Side-chain substitutions in a nanobody against a HicB-like antitoxin

The surface that the nanobody covered on its target, a HicB-like antitoxin domain-containing protein, consisted mainly of a beta strand, the loop leading into it and a neighboring helical stretch. Its residues were a mixture of hydrophobic, polar and acidic ones.

Target sequence: MKTVKFRIYYDGEYWVAEGIDVSIYTQGKSLDELMKNLKEAVELHFEDDLKSGESIKILSFSEIEVSGVV

Starting nanobody sequence: EVQLVESGGGLVQPGGSLRLSCAASGFTFSSYWMSWVRQAPGKGLEWIGRINNRGYAAYNPSLKSLVTISRDNSKNTLYLQMNSLRAEDTATYYCARLALIKIRGRGIEIVPGYWGQGTTVTVSS

Computed backbone of the complex, before any changes:
């Protein structure tokens, strides 16, 4: 099993997934679209790993600021 | 720092063979797709082929019978074996680290993200 890590953030127009130790970059208008695109890119990149019976785990990280000003 | 250093170029006779190497550092080599590209003097770039993280290669159809791409993940090294060399194979040969990009409304694109400085192969008459 391989684990691949992504930073996820909103750039003001699109949600972006950027690989931390893999060169995979995806974007989407929503988080659902982003995850679909990310899965497709991971499946292509690791196609032969998957064919050999290996599984791929995606760990994603995002930072969300919550500001409370009264 | 990502570094790609090509070596093994030089002068070779027509019909000869040559193996080029690309030493990689600054990243987890075994997790990345890699590529070889060449540029003949005064010409544009010509892709030779790519190799995925597991060692499965795809080639430019016009070069398929003449080249073999391989990798040794334990040595962080990419290889290009060239056989039956001709004068038109005279070029600077570059290795590249590939990226997969999925942009809204488009298929997945495979593009070079980093390039080496190149190694020059001259096939003399």
């Amino acid at each position: 099993m391989k684990t691949v890590k992504f930073r996820i953030y909103y750039d003001g127009e699109y949600w972006v997934a950027e690989g931390i130790d893999v060169s995979i970059y995806t974007q989407g208008k929503s988080l659902d679209e982003l995850m679909k695109n990310l899965k497709e890119a991971v499946e292509l990149h690791f196609e032969d790993d998957l064919k050999s019976g290996e599984s791929i785990k995606i760990l994603s990280f995002s930072e969300i600021e919550v500001s409370g000003v009264v | 720092e990502v570094q790609l250093v090509e070596s093994g170029g030089g002068l070779v006779q027509p019909g000869g063979s040559l193996r080029l190497s690309c030493a990689a550092s600054g990243f987890t080599f075994s997790s990345y797709w890699m590529s070889w590209v060449r540029q003949a003097p005064g010409k544009g770039l010509e892709w030779i082929g790519r190799i995925n993280n597991r060692g499965y290669a795809a080639y430019n159809p016009s070069l398929k019978s003449l080249v073999t791409i391989s990798r040794d993940n334990s040595k962080n090294t990419l290889y290009l074996q060239m056989n039956s060399l001709r004068a038109e194979d005279t070029a600077t040969y570059y290795c590249a680290r590939l990226a997969l990009i999925k942009i809204r409304g488009r298929g997945i694109e495979i593009v070079p993200g980093y390039w080496g400085q190149g190694t020059t192969v001259t096939v003399s008459s």

Every structure and outcome here was computed, and none came from a measurement. Residues are numbered sequentially along each chain, without an antibody numbering scheme, and CDR1, CDR2 and CDR3 are the binder's three variable loops. Each step was made on the best design so far, called the reference, and compared with it. The first reference was the starting nanobody, which could not be placed reliably on the target.

Step 1. The predicted effect of L100I on binding was neutral. With either leucine or its isomer isoleucine at this CDR3 position, the binder's placement was uncertain, so there were no contacts to compare. L100 was retained.

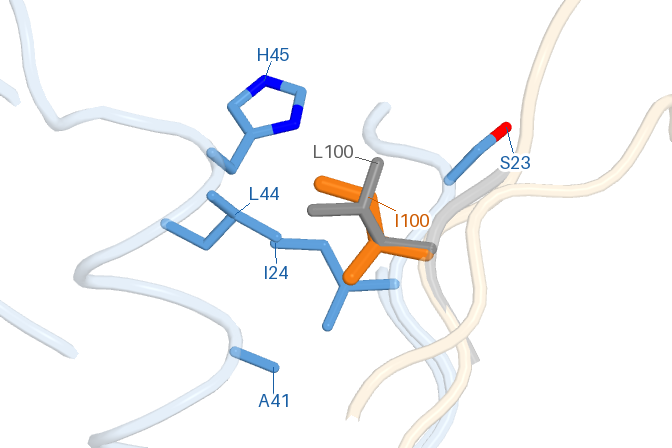
The binder's L100I substitution, with the old side chain in gray, the new one in orange, and target residues S23, I24, A41, L44 and H45 in blue. Only one of the repeated predictions is pictured each time, with dashes for its possible hydrogen bonds; the discussion ignores those that don't recur across predictions.

Step 2. Predicted affinity for the S31N variant went up. The binder now took a well-defined position, in which N31 of CDR1 hydrogen-bonded to the backbone of target D21 and used its own backbone to bond to target H45. The asparagine amide reaches farther than a serine hydroxyl, which may have let it anchor CDR1 to the target loop. This variant became the reference.

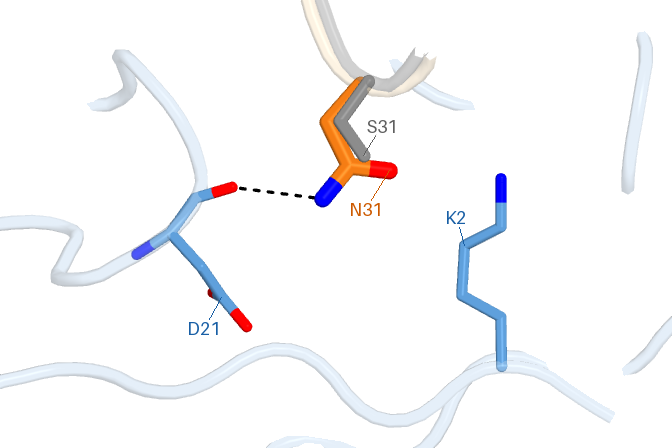
S31N in the binder, shown with target K2 and D21.

Step 3. For modelled binding to the target, L98H was strongly detrimental. L98 in CDR3 had only grazed target S23, yet the histidine variant could not be placed reliably. So slight a contact did not explain the loss; perhaps leucine supported the shape of CDR3 itself. L98 stayed.

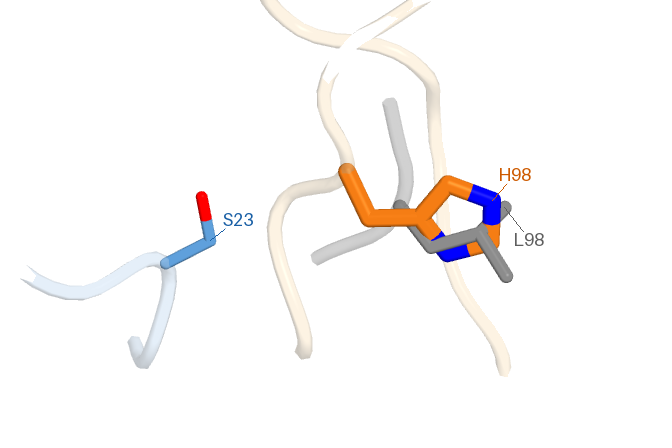
L98H in the binder, shown with target S23.

Step 4. The computed effect of L100Y + I108M on binding was highly detrimental. In the reference CDR3, L100 made backbone-to-backbone hydrogen bonds with target S23 and Y25 and rested against target L44 and H45, while I108 lay on target E40, A41 and L44. The variant had no dependable placement. Either substitution could have disturbed the packing against the helix, and neither was kept.

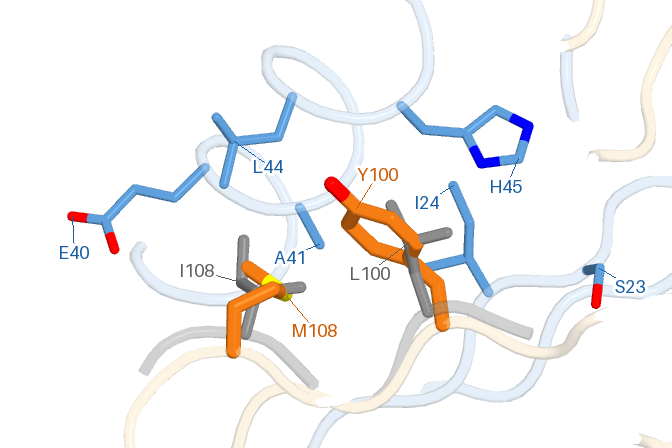
L100Y + I108M, with target S23, I24, E40, A41, L44 and H45.

Step 5. Predicted affinity for the W33L + Y56I variant went down. W33 in CDR1 had leaned on target H45 and hydrogen-bonded to its backbone, and Y56 in CDR2 had lain against target D48. Afterwards the binding geometry was uncertain. Leucine lacks tryptophan's broad ring and NH donor, a plausible cost, although the two substitutions were not separated. Both were dropped.

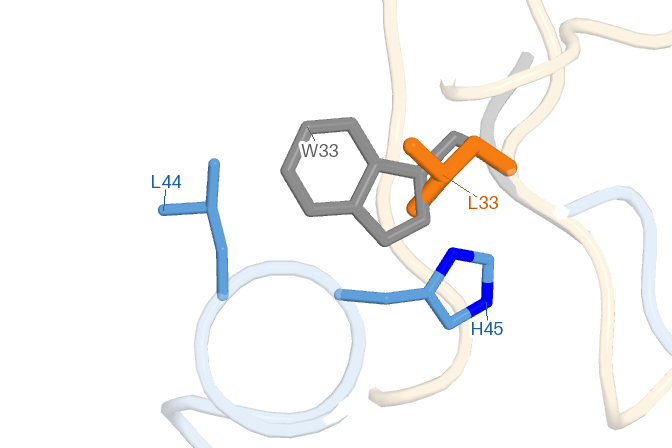
W33L in the binder, shown with target L44 and H45.

Step 6. For predicted binding to the target, I101N was detrimental. I101 in CDR3 had sat against Y25 on the target strand, and with asparagine no clear binding mode emerged. A small polar amide was probably a poorer partner for the aromatic ring than a hydrocarbon side chain. The reference was unchanged.

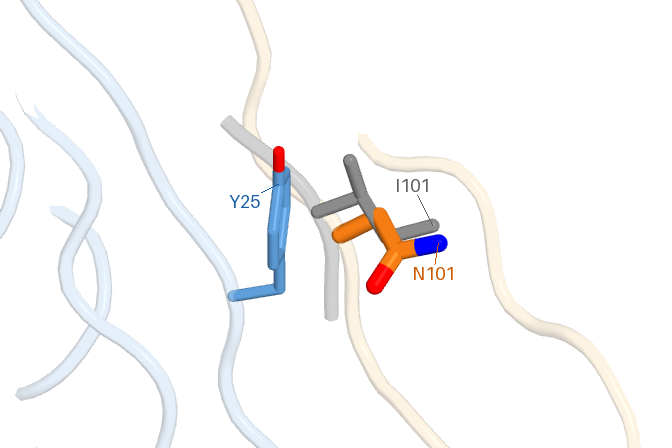
I101N in the binder, shown with target Y25.

Step 7. The modelled effect of L100V on binding was detrimental. L100 had bridged target strand and helix, whereas the valine variant could not be positioned with confidence. Valine can make the same backbone bonds but is shorter, so it may have failed to reach target L44 and H45. The neutral L100I result was no contradiction, having come from a binder that was already poorly placed. L100 remained.

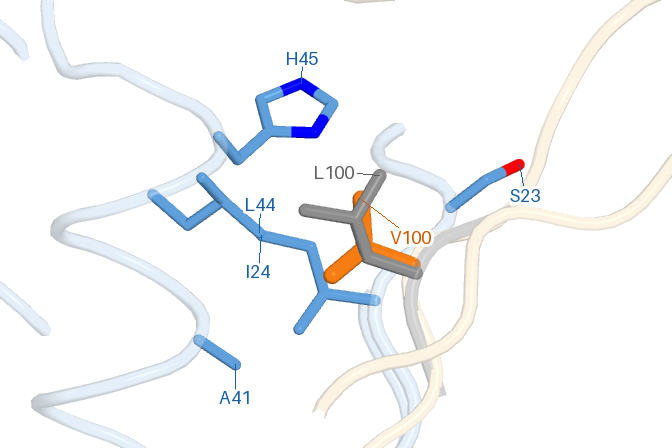
L100V, with target S23, I24, A41, L44 and H45.

Step 8. Predicted affinity for the I108F variant stayed about the same. Phenylalanine covered the same helical patch as isoleucine, target E40, A41 and L44, and binder L100 picked up contacts with target I24 and A41. The patch apparently had room for a larger hydrophobic group without rewarding it, and I108 was retained.

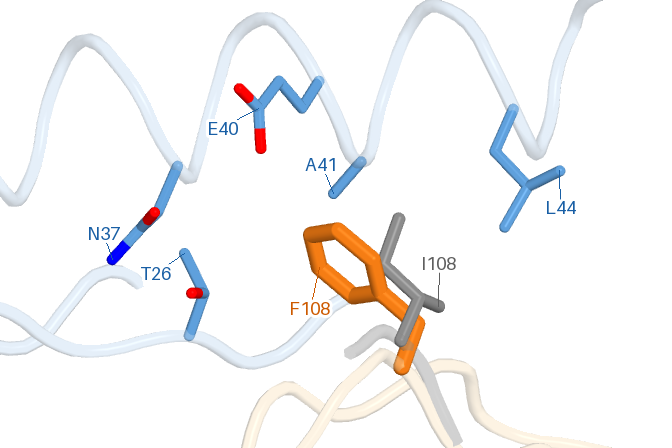
I108F, with target T26, N37, E40, A41 and L44.

Step 9. For computed binding to the target, A99Y was detrimental. A99 in CDR3 had fitted against target S23 and Y25, the same residues that bonded to the backbone of binder L100. With tyrosine the binder's position became uncertain, possibly because the bulky ring held the two backbones apart. Alanine stayed.

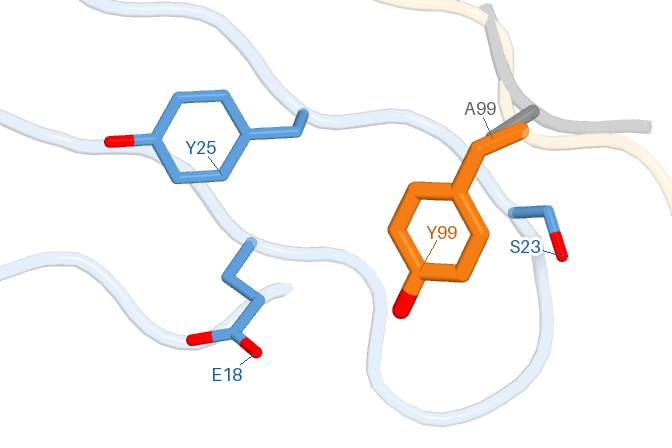
A99Y in the binder, shown with target E18, S23 and Y25.

Step 10. The predicted effect of N52F on binding was severely detrimental. N52 in CDR2 had hydrogen-bonded to target D48, and the variant yielded no trustworthy complex. Phenylalanine cannot make that bond and would put a large nonpolar ring beside a carboxylate, both likely penalties. The substitution was discarded.

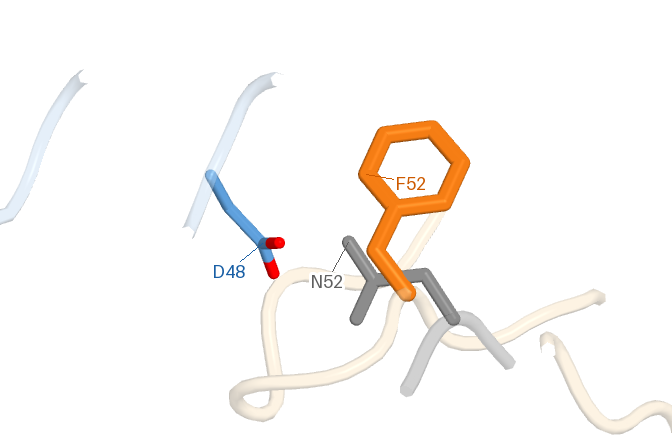
N52F in the binder, shown with target D48.

Step 11. Predicted affinity for the Y56T variant rose. Where tyrosine had simply rested against target D48, threonine formed a hydrogen bond to it, suggesting that a short hydroxyl-bearing side chain suited this acidic site. In CDR1, binder T28 and Y32 also gained hydrogen bonds to target D21, so the benefit may not have been purely local. The new reference carried S31N + Y56T.

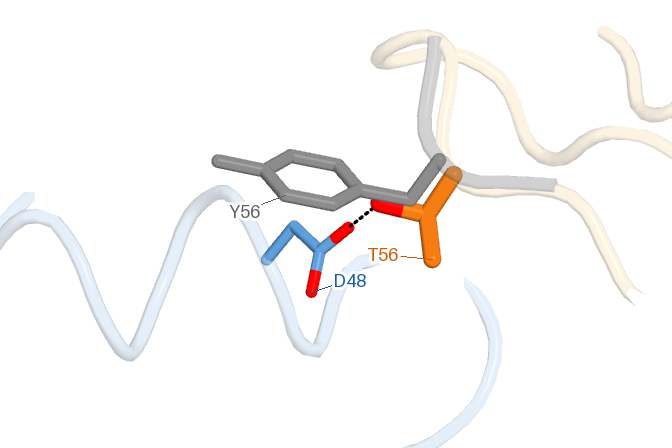
Y56T in the binder, shown with target D48.

Step 12. For modelled binding to the target, Y32T was neutral. Y32 in CDR1 had lain along target D21, V22 and S23, hydrogen-bonding to D21 and the V22 backbone. Threonine only brushed target S23 and H45, and binder T28 lost its bonds to target D21, while binder N31 gained contact with target F46. Either that gain compensated or the tyrosine's network was worth less than it looked. The reference kept Y32.

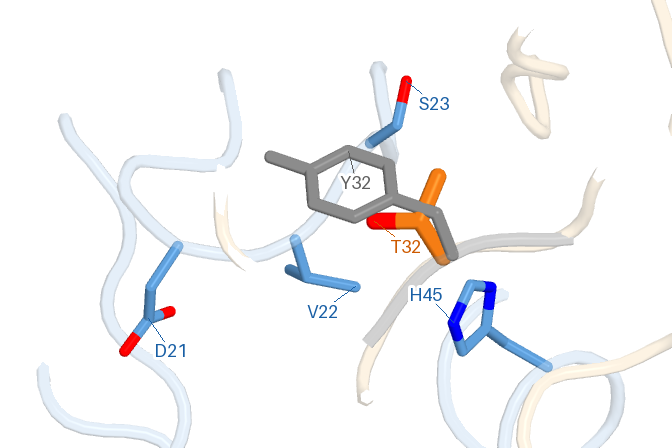
Y32T, with target D21, V22, S23 and H45.

Step 13. The computed effect of F27R on binding was neutral. F27 in CDR1 had made only glancing contact with target D21, and arginine found no consistent partner. Binder R97 gained a hydrogen bond to target S23, while binder T28 and Y32 lost theirs to target D21. The position seemed peripheral, and F27R was not carried forward.

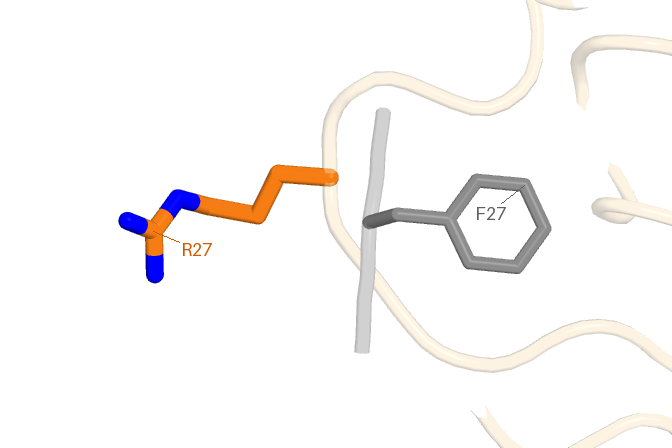
F27R, with the old binder laid onto the new pose and no target residue near enough to draw.

Step 14. Predicted affinity for the I101V variant was essentially unchanged. Valine met target Y25 just as isoleucine had. Set beside the loss with asparagine, this suggested that nonpolar character mattered more here than one extra carbon. I101 stayed in the reference.

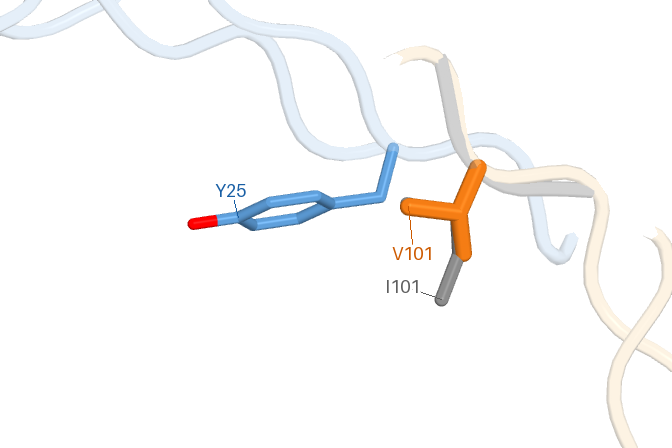
I101V in the binder, shown with target Y25.

Step 15. For predicted binding to the target, I108H was detrimental. Histidine still lay on target E40, A41 and L44, and binder L100 gained contact with target A41. However, binder W33 lost contact with target L44, and binder K102 lost its backbone pairing with target Q27. Since phenylalanine had been tolerated, polarity was a likelier problem than ring size. I108 was kept.

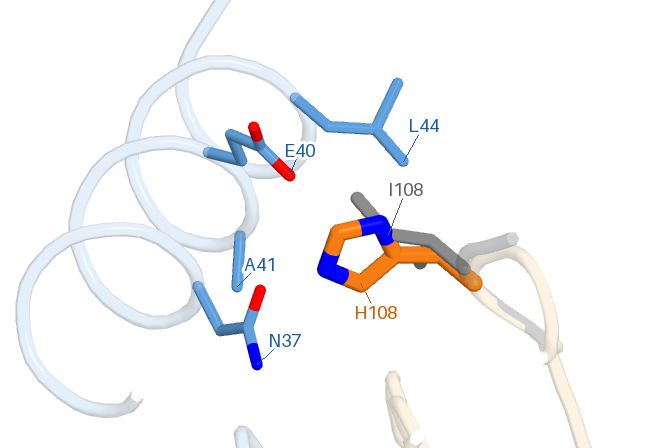
I108H, with target N37, E40, A41 and L44.

Step 16. The modelled effect of Y32E on binding was strongly favorable. Glutamate gave up the tyrosine's hydrogen bonds to target D21 and V22, stayed against V22 and S23, and bonded to both the backbone and side chain of S23. Binder N31 and R97 gained hydrogen bonds to target K2 and S23 respectively, and binder N53 met target F46, although binder T28 let go of target D21. A carboxylate can accept bonds from a backbone NH and a serine hydroxyl together, which may explain why glutamate helped where the shorter threonine had not. Y32E joined the reference.

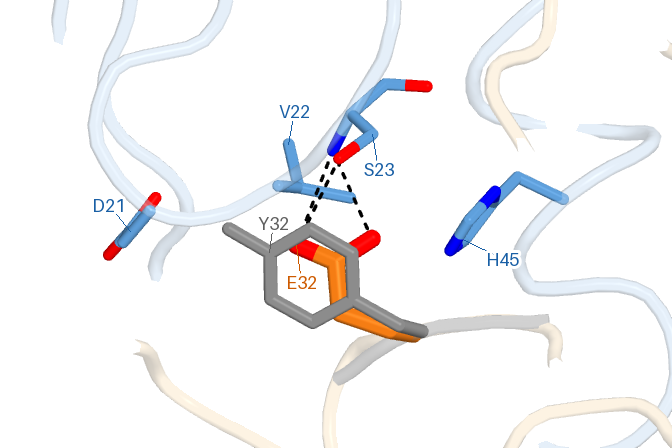
Y32E, with target D21, V22, S23 and H45.

Step 17. Predicted affinity for the L98S variant fell. Serine, like leucine, scarcely reached target S23. Nearby, binder I108 lost contact with target A41, while binder L100 gained target I24 and A41. These shifts offered no clear explanation, but losses with both histidine and serine pointed to a hydrophobic role within the binder. L98 was retained.

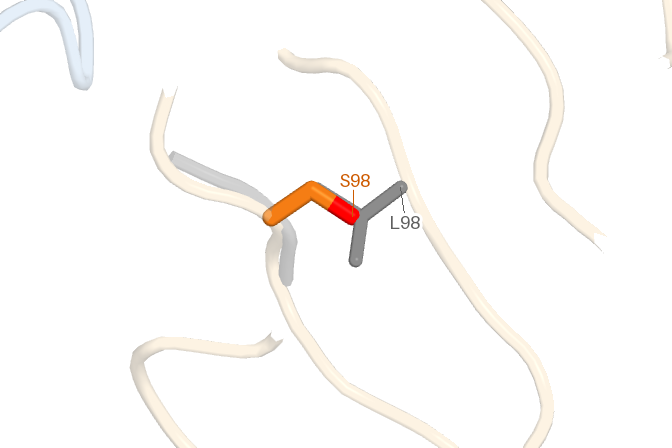
L98S in the binder, with no target residue near enough to draw.

Step 18. For computed binding to the target, L100F + R104P was beneficial. F100 preserved the backbone bonds to target S23 and Y25 and the contacts with target L44 and H45, and added target I24. Farther along CDR3, R104 had touched target Y14, whereas proline also reached target Q27 and E33. Binder W33 and I101 lost contact with target L44 and Y25 respectively, and binder K102 lost its salt bridge to target E40. Fuller packing by a ring without tyrosine's hydroxyl, a loop stiffened by proline, or both may have outweighed those losses. Neither substitution was tested alone, and both were kept.

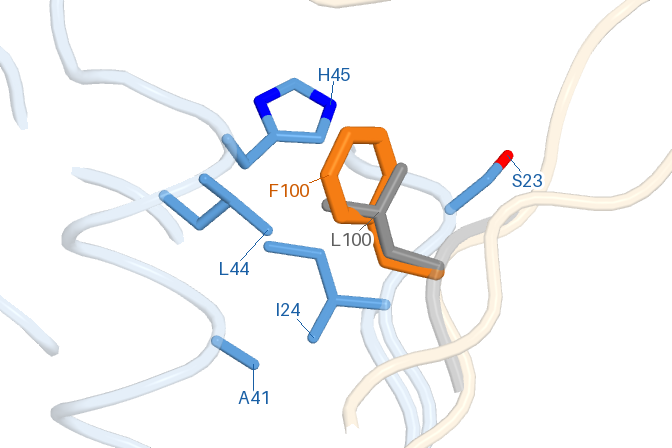
L100F, with target S23, I24, A41, L44 and H45.

The best design overall carried S31N + Y32E + Y56T + L100F + R104P. It had a confidently modelled interface and was predicted to bind far better than the starting nanobody.

Final sequence: EVQLVESGGGLVQPGGSLRLSCAASGFTFSNEWMSWVRQAPGKGLEWIGRINNRGTAAYNPSLKSLVTISRDNSKNTLYLQMNSLRAEDTATYYCARLAFIKIPGRGIEIVPGYWGQGTTVTVSS

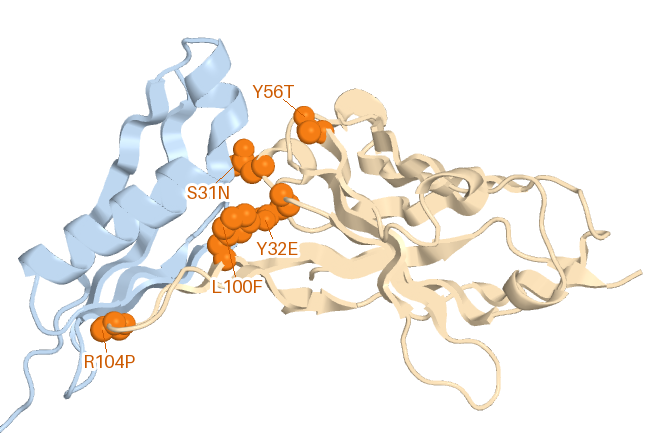
The whole final complex, with the target in pale blue, the binder in pale orange and the side chains that differ from the start as orange spheres.

Against this target, the predictions favored a CDR3 that paired its backbone, at F100 and K102, with target S23, Y25 and Q27 while laying nonpolar side chains on the helix. That meant a small residue at binder position 99, isoleucine or valine at 101, isoleucine or phenylalanine at 108, and phenylalanine at 100 together with proline at 104. Leucine was preferred at binder position 98 despite its slight contact.

Around that core, they favored hydrogen-bonding side chains. In CDR1, N31 and E32 engaged the target loop from D21 to S23, with W33 of the binder against target H45. In CDR2, N52 and T56 bonded to target D48, while binder N53 and R54 met target D49 through a hydrogen bond and a salt bridge. The predictions argued against bulky aromatics at binder positions 52 and 99, polar replacements at 98, 101 and 108, and shortening 100 to valine. L100Y + I108M and W33L + Y56I were also disfavored, though each was judged only as a pair.